Designing a minibinder against a chorismate mutase domain

A lone phenylalanine is the only aromatic residue in this site, a surface of helices and loops rich in alanine and glutamate. The target is a chorismate mutase domain-containing protein from Chloroflexota, and the binder is a helical minibinder of 68 residues.

Target sequence: MSGDPAARLAEIRGEIDRIDSELLKLLEERTNFALEAGAAKAALGRPVHDPEREAQQLARISARGAGALSPEDLRALWELLMAATRRAESQE

Starting binder: SERSEFLREIFDELEARFRKAEAEDGDEETYEQLRKGFRGLRKALRHNGMDELAERAKEAAREVAREM

Co-folded model of the target and the binder:
Amino acid sequence: MSGDPAARLAEIRGEIDRIDSELLKLLEERTNFALEAGAAKAALGRPVHDPEREAQQLARISARGAGALSPEDLRALWELLMAATRRAESQE
Amino acid sequence: SERSEFLREIFDELEARFRKAEAEDGDEETYEQLRKGFRGLRKALRHNGMDELAERAKEAAREVAREM
Repeated sequence: MSGDPAARLAEIRGEIDRIDSELLKLLEERTNFALEAGAAKAALGRPVHDPEREAQQLARISARGAGALSPEDLRALWELLMAATRRAESQE
Repeated sequence: SERSEFLREIFDELEARFRKAEAEDGDEETYEQLRKGFRGLRKALRHNGMDELAERAKEAAREVAREM
């Protein structure tokens, strides 16, 4: 590895880009499983939107943590993911 | 595949519940949940390359909406 700070920065940015690609794949997979779960709930005669389950998930994510990311930021991220899924279920 | 078969089973159950709701004069809430179910399933089916069944799910969601 180069000791040059500029080369080290470029390497770090490359790792972040790689991780972003992995995150996008996981987000896509997560979203499709969430949609599938909603369909399964409807097939069972249950409401697609499940606020108690969502609250449990938010609590679990906040409590587990992710290092330097604050619990408040983690909660906001998961709230957005869940809202996006609910929008996908309500549209079209 | 096992996943494809599972998704087809969900579709069949949604369709069965829709036909039951029609026969029993189901309420608005029941139809709303079925429509959401078909819309979500359509997207999952397309993600899994099951385009023909996804089109059937799209049509089913439209049919449910007409009952509302």

Every structure and outcome described here is predicted by computation, not measured. Each mutant is compared with its parent, the best design so far. Mutations are always in the binder, and target residues are identified as such.

Problem: What does I10Q, in the first helix, do to the starting design?

Solution: The mutant ranks far lower. I10 rests against target A39 and A40, whereas the glutamine version cannot be placed on the target with confidence. Alanine side chains offer an amide no hydrogen bonds, so this spot probably needs a nonpolar residue.

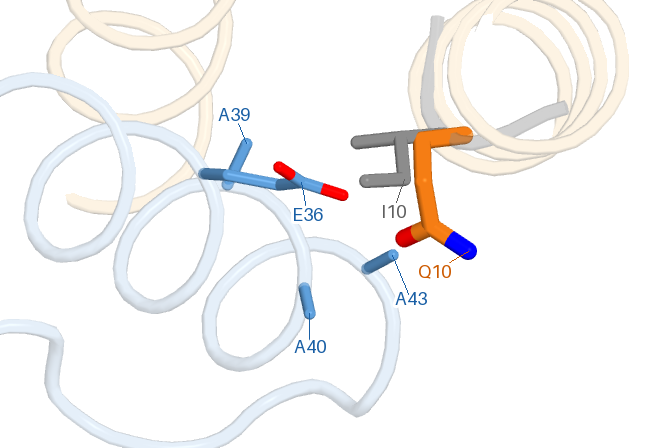
I10Q beside target E36, A39, A40 and A43, with the old side chain gray, the new one orange and target residues blue. Dashes in these pictures mark polar contacts in a single prediction; some don't hold up in repeat predictions, and the text doesn't count them.

Problem: How does F6I+R17M, also in the first helix, fare?

Solution: Predicted affinity is much lower, and no reliable complex emerges. In the parent, F6 only grazes target E36, while R17 lies against target A43 and G45, where a helix ends. Both replacements are nonpolar, and either could be responsible.

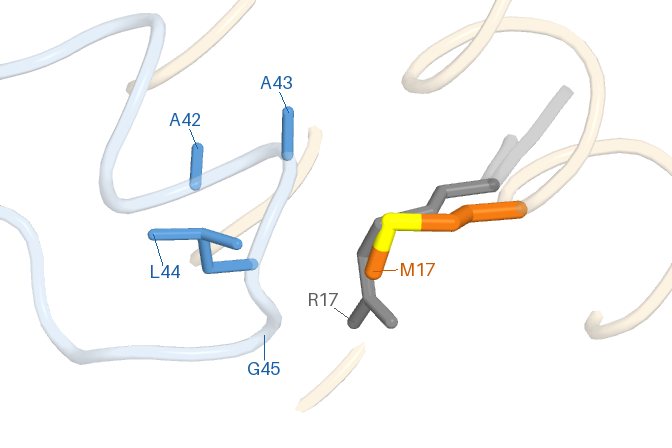
R17M with target A42, A43, L44 and G45.

Problem: What follows from L41M+R42K in the second helix?

Solution: The predicted effect is negative. Methionine keeps leucine's contact with target A39, and lysine, like arginine, hardly reaches target E92. Elsewhere, binder R39 gains a salt bridge to target E92, but binder E13 leaves target A43 and binder Q33 leaves target P47 and V48, which suggests a shifted fit.

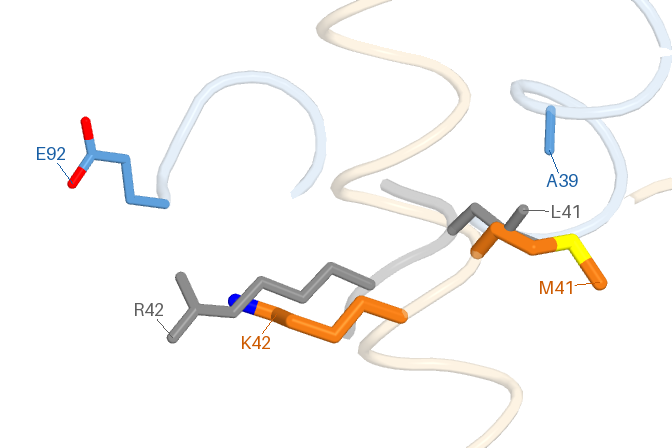
L41M+R42K with target A39 and E92.

Problem: How does R17K+R39H, spanning the first two helices, compare?

Solution: It ranks about level, and the parent stays. K17 keeps the contacts with target A43 and G45 and adds target L44. H39 trades arginine's hydrogen bond to the backbone of target S90 for packing against target Q91 and E92. Binder R35 takes over that bond, perhaps compensating.

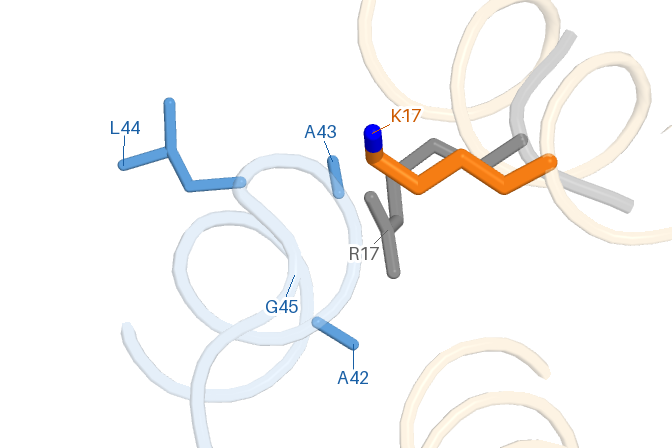
R17K beside target A42, A43, L44 and G45.

Problem: What about R17V alone?

Solution: This mutant ranks lower. Its placement is too uncertain to say what replaces arginine's contacts with target A43 and G45. Valine is short, branched and less suited to helices, so reach or helix stability may suffer.

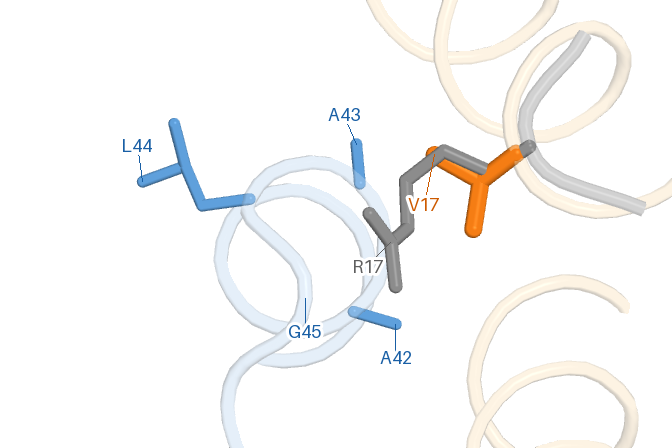
R17V near target A43, L44 and G45.

Problem: What happens with Q33N in the second helix?

Solution: Predicted affinity is higher, and the mutant becomes the parent. Asparagine keeps glutamine's packing against target P47 and its hydrogen bond to the backbone of target V48, while adding a backbone bond to target R46. The shorter amide seems to match this loop better. Binder K36 also gains contact with target E89, and binder R39 with target S90.

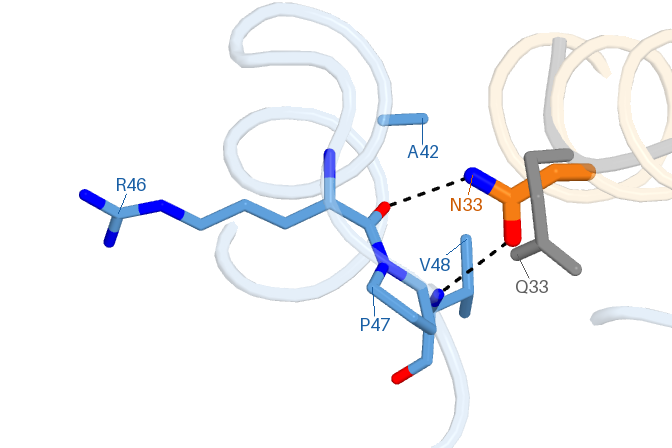
Q33N with target A42, R46, P47 and V48.

Problem: What does reversing a second-helix charge with K36E do?

Solution: The predicted effect is strongly negative. Lysine touches target V48 and E89, whereas glutamate keeps only the valine contact. Repulsion from the acidic target E89 is a likely cause.

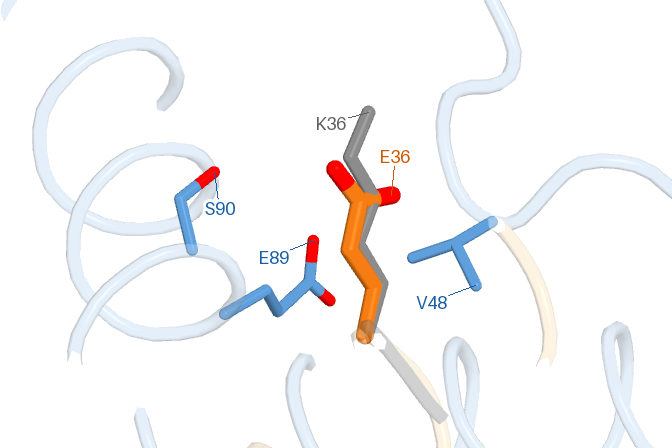
K36E with target V48, E89 and S90.

Problem: Where does R3Y+R39E rank?

Solution: It ranks far below the parent. R3 lies against target F33 and forms a salt bridge with target E36, but tyrosine finds no lasting contact. E39 loses the backbone bond to target S90, which binder R35 picks up, and only skims target E89, Q91 and E92. Both mutations remove positive charge near target glutamates, a plausible cost that cannot be divided between them.

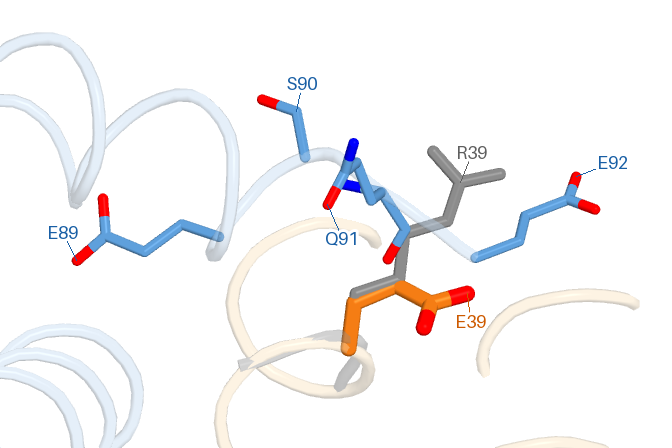
R39E with target E89, S90, Q91 and E92.

Problem: And R39K, which keeps the charge?

Solution: Predicted affinity is much lower. Lysine still bonds to the backbone of target S90 but lacks arginine's packing along target S90, Q91 and E92. Binder K36 also loses target E89. Positive charge alone appears insufficient at position 39.

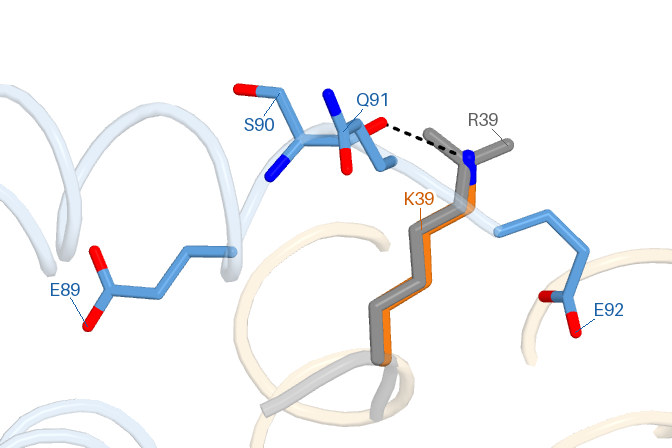
R39K beside target E89, S90, Q91 and E92.

Problem: What is the effect of K58E in the third helix?

Solution: The mutant ranks far lower. Neither residue holds a steady contact with the target, so direct contacts do not explain this. Binder R39 gains a salt bridge to target E92 but stops packing against target S90 and Q91, and binder K36 loses target E89. Added negative charge may act indirectly against this acidic site.

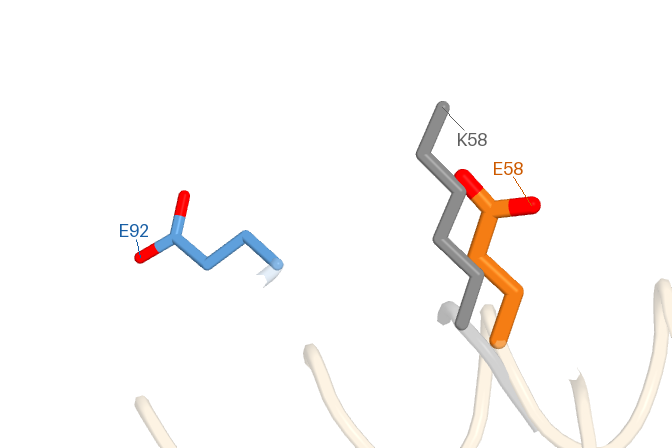
K58E shown with target E92.

Problem: How does the second-helix pair G37A+H47R perform?

Solution: Its predicted effect is large and negative. Alanine, like glycine, only brushes target A39, A42 and V48. R47 keeps histidine's hydrogen bond and packing with target N32 but loses target E28. Farther away, binder R3 loses target F33 and binder R17 loses target L44, so either larger side chain may be displacing the binder.

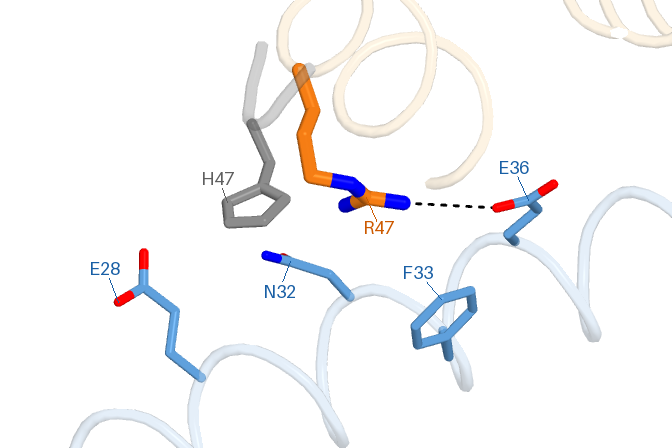
H47R with target E28, N32, F33 and E36.

Problem: How does R39N+H47Y, in the same helix, perform?

Solution: It ranks higher, and both mutations are carried forward. N39 replaces arginine's contacts with hydrogen bonds to the backbone of target A88, E89 and Q91, while binder R35 bonds to that of target S90. Y47 lies against target E28 and N32 without histidine's hydrogen bond, and binder K43 loses packing with target L35 and A88. A compact amide plausibly suits the exposed backbone, but neither mutation is tested alone.

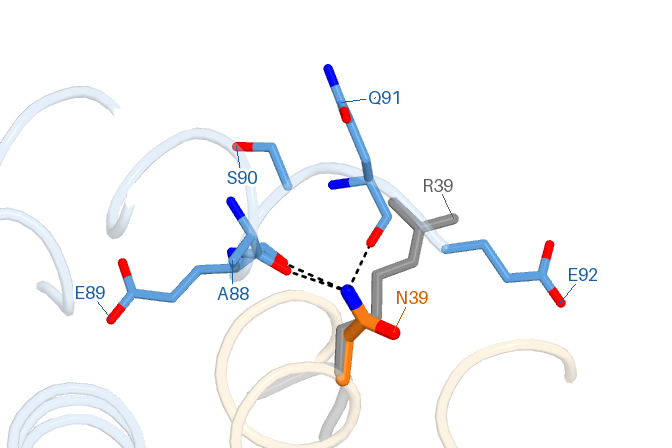
R39N with target A88, E89, S90, Q91 and E92.

Problem: What does L41R+R42Q do to this parent?

Solution: Predicted affinity is far lower, with no dependable binding arrangement. L41 normally covers target A39, while R42 scarcely meets target Q91 and E92. Forcing a long, charged side chain onto an alanine is the likelier difficulty, though the pair leaves that unproven.

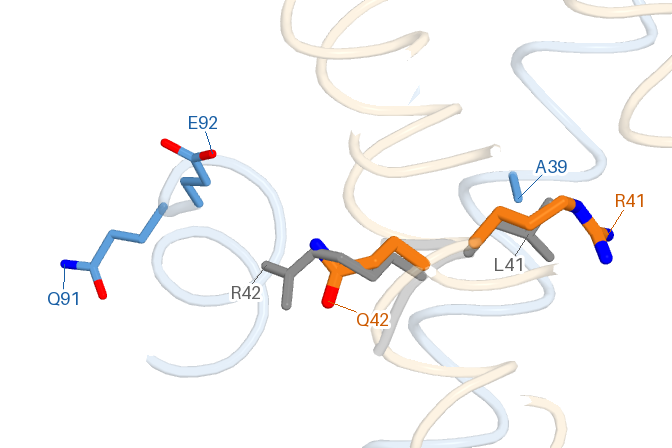
L41R+R42Q with target A39, Q91 and E92.

Problem: What does R42K do by itself?

Solution: The predicted effect is neutral, so the parent stands. Faint contact with target Q91 and E92 narrows to the latter, and binder K43 regains target L35. This points to L41M as the cost in L41M+R42K, although that mutant has a different parent.

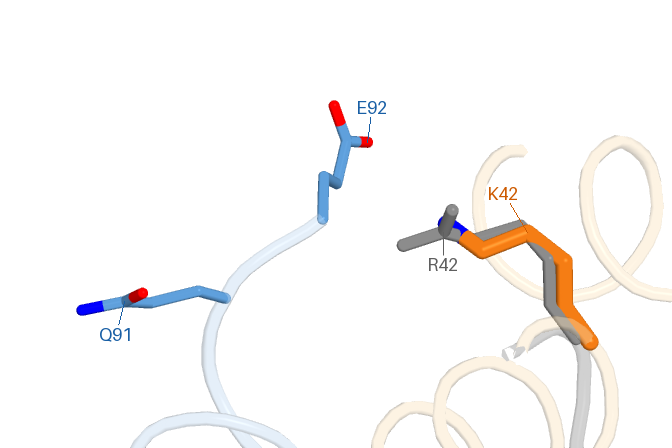
R42K with target Q91 and E92.

Problem: How does R17A compare with the parent?

Solution: It ranks lower. Here R17 bonds to the backbone of target A43 and L44 and lies along both residues and target G45. Alanine reaches only target A43. Binder L14 gains target A39, but binder I10 loses target A40 and binder E13 loses target A43. The helix end, with its exposed carbonyls, seems to prefer a long, positive side chain.

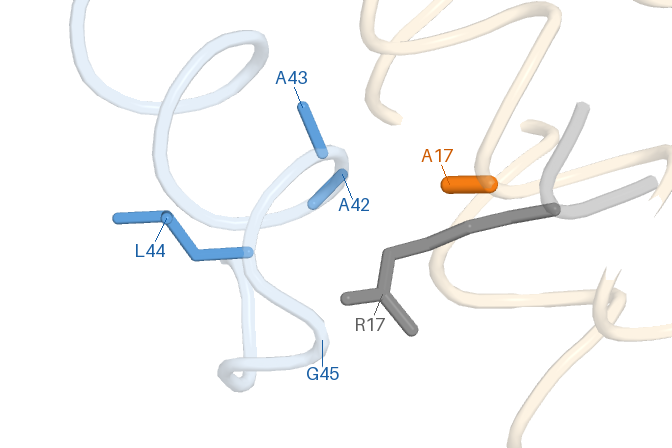
R17A with target A42, A43, L44 and G45.

Problem: What comes of I10V+M68Q, in the first helix and at the binder's C-terminus?

Solution: The predicted effect is positive, making this the new parent. Valine sits on target A39 and A40 just as isoleucine does, and position 68 has no stable target contact before or after. Unlike glutamine, valine keeps position 10 nonpolar, but the contacts neither explain the gain nor assign it to one mutation.

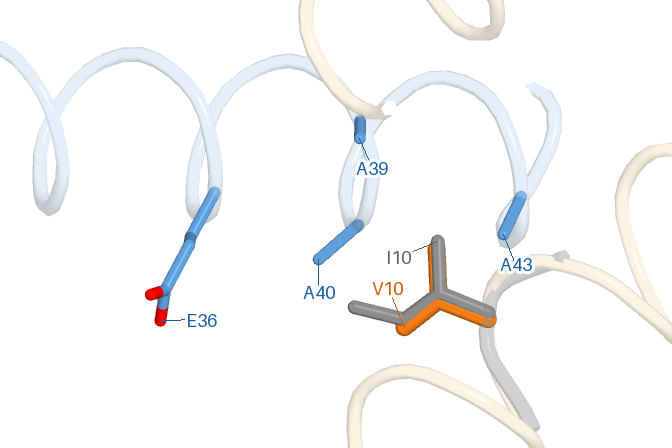
I10V with target E36, A39, A40 and A43.

Problem: What comes of L7G+A44E, in the first and second helices?

Solution: Predicted affinity is lower, and the parent is kept. Glycine gives up leucine's contact with target E36. Binder A44 only grazes target N32, L35 and E36, whereas glutamate presses on target N32 and E36, bringing like charges together. Binder F6 gains contact with target E36, but binder R3 and N48 lose their bonds to it, and R3 also leaves target F33. Repulsion and lost packing may both contribute.

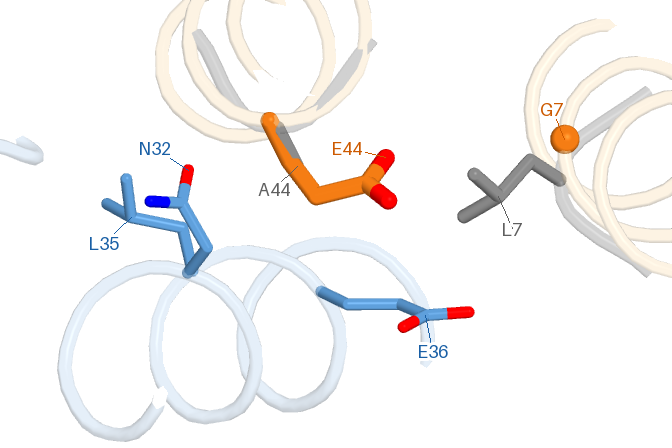
L7G+A44E with target N32, L35 and E36.

The best design overall is I10V+Q33N+R39N+H47Y+M68Q. It ranks far higher than the start, and its interface is predicted with confidence.

Final binder: SERSEFLREVFDELEARFRKAEAEDGDEETYENLRKGFNGLRKALRYNGMDELAERAKEAAREVAREQ

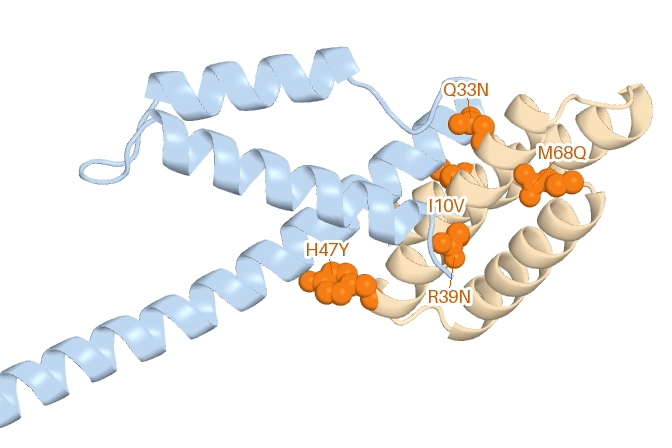
The final complex, with the target pale blue, the binder pale orange and side chains that differ from the start as orange spheres.

For this target, the predictions favor a nonpolar center, with binder V10, L14 and L41 covering target A39, A40, A42 and A43. Around it they favor polar side chains that reach the target's backbone: arginine at 17 for the helix end (lysine appears tolerable), asparagine at 33 for the following loop, and binder R35, N39 and K43 for target A88 through Q91. Binder Y47 covers target E28 and N32, binder R3, L7 and N48 surround target E36, and binder R62 pairs with target E92.

The predictions disfavor glutamine at 10, short side chains at 17, lysine at 39, and glutamate in place of lysine at 36 or 58. Paired mutants also argue, less directly, against replacing leucine at 41 or putting acids at 39 and 44, close to the target's own glutamates.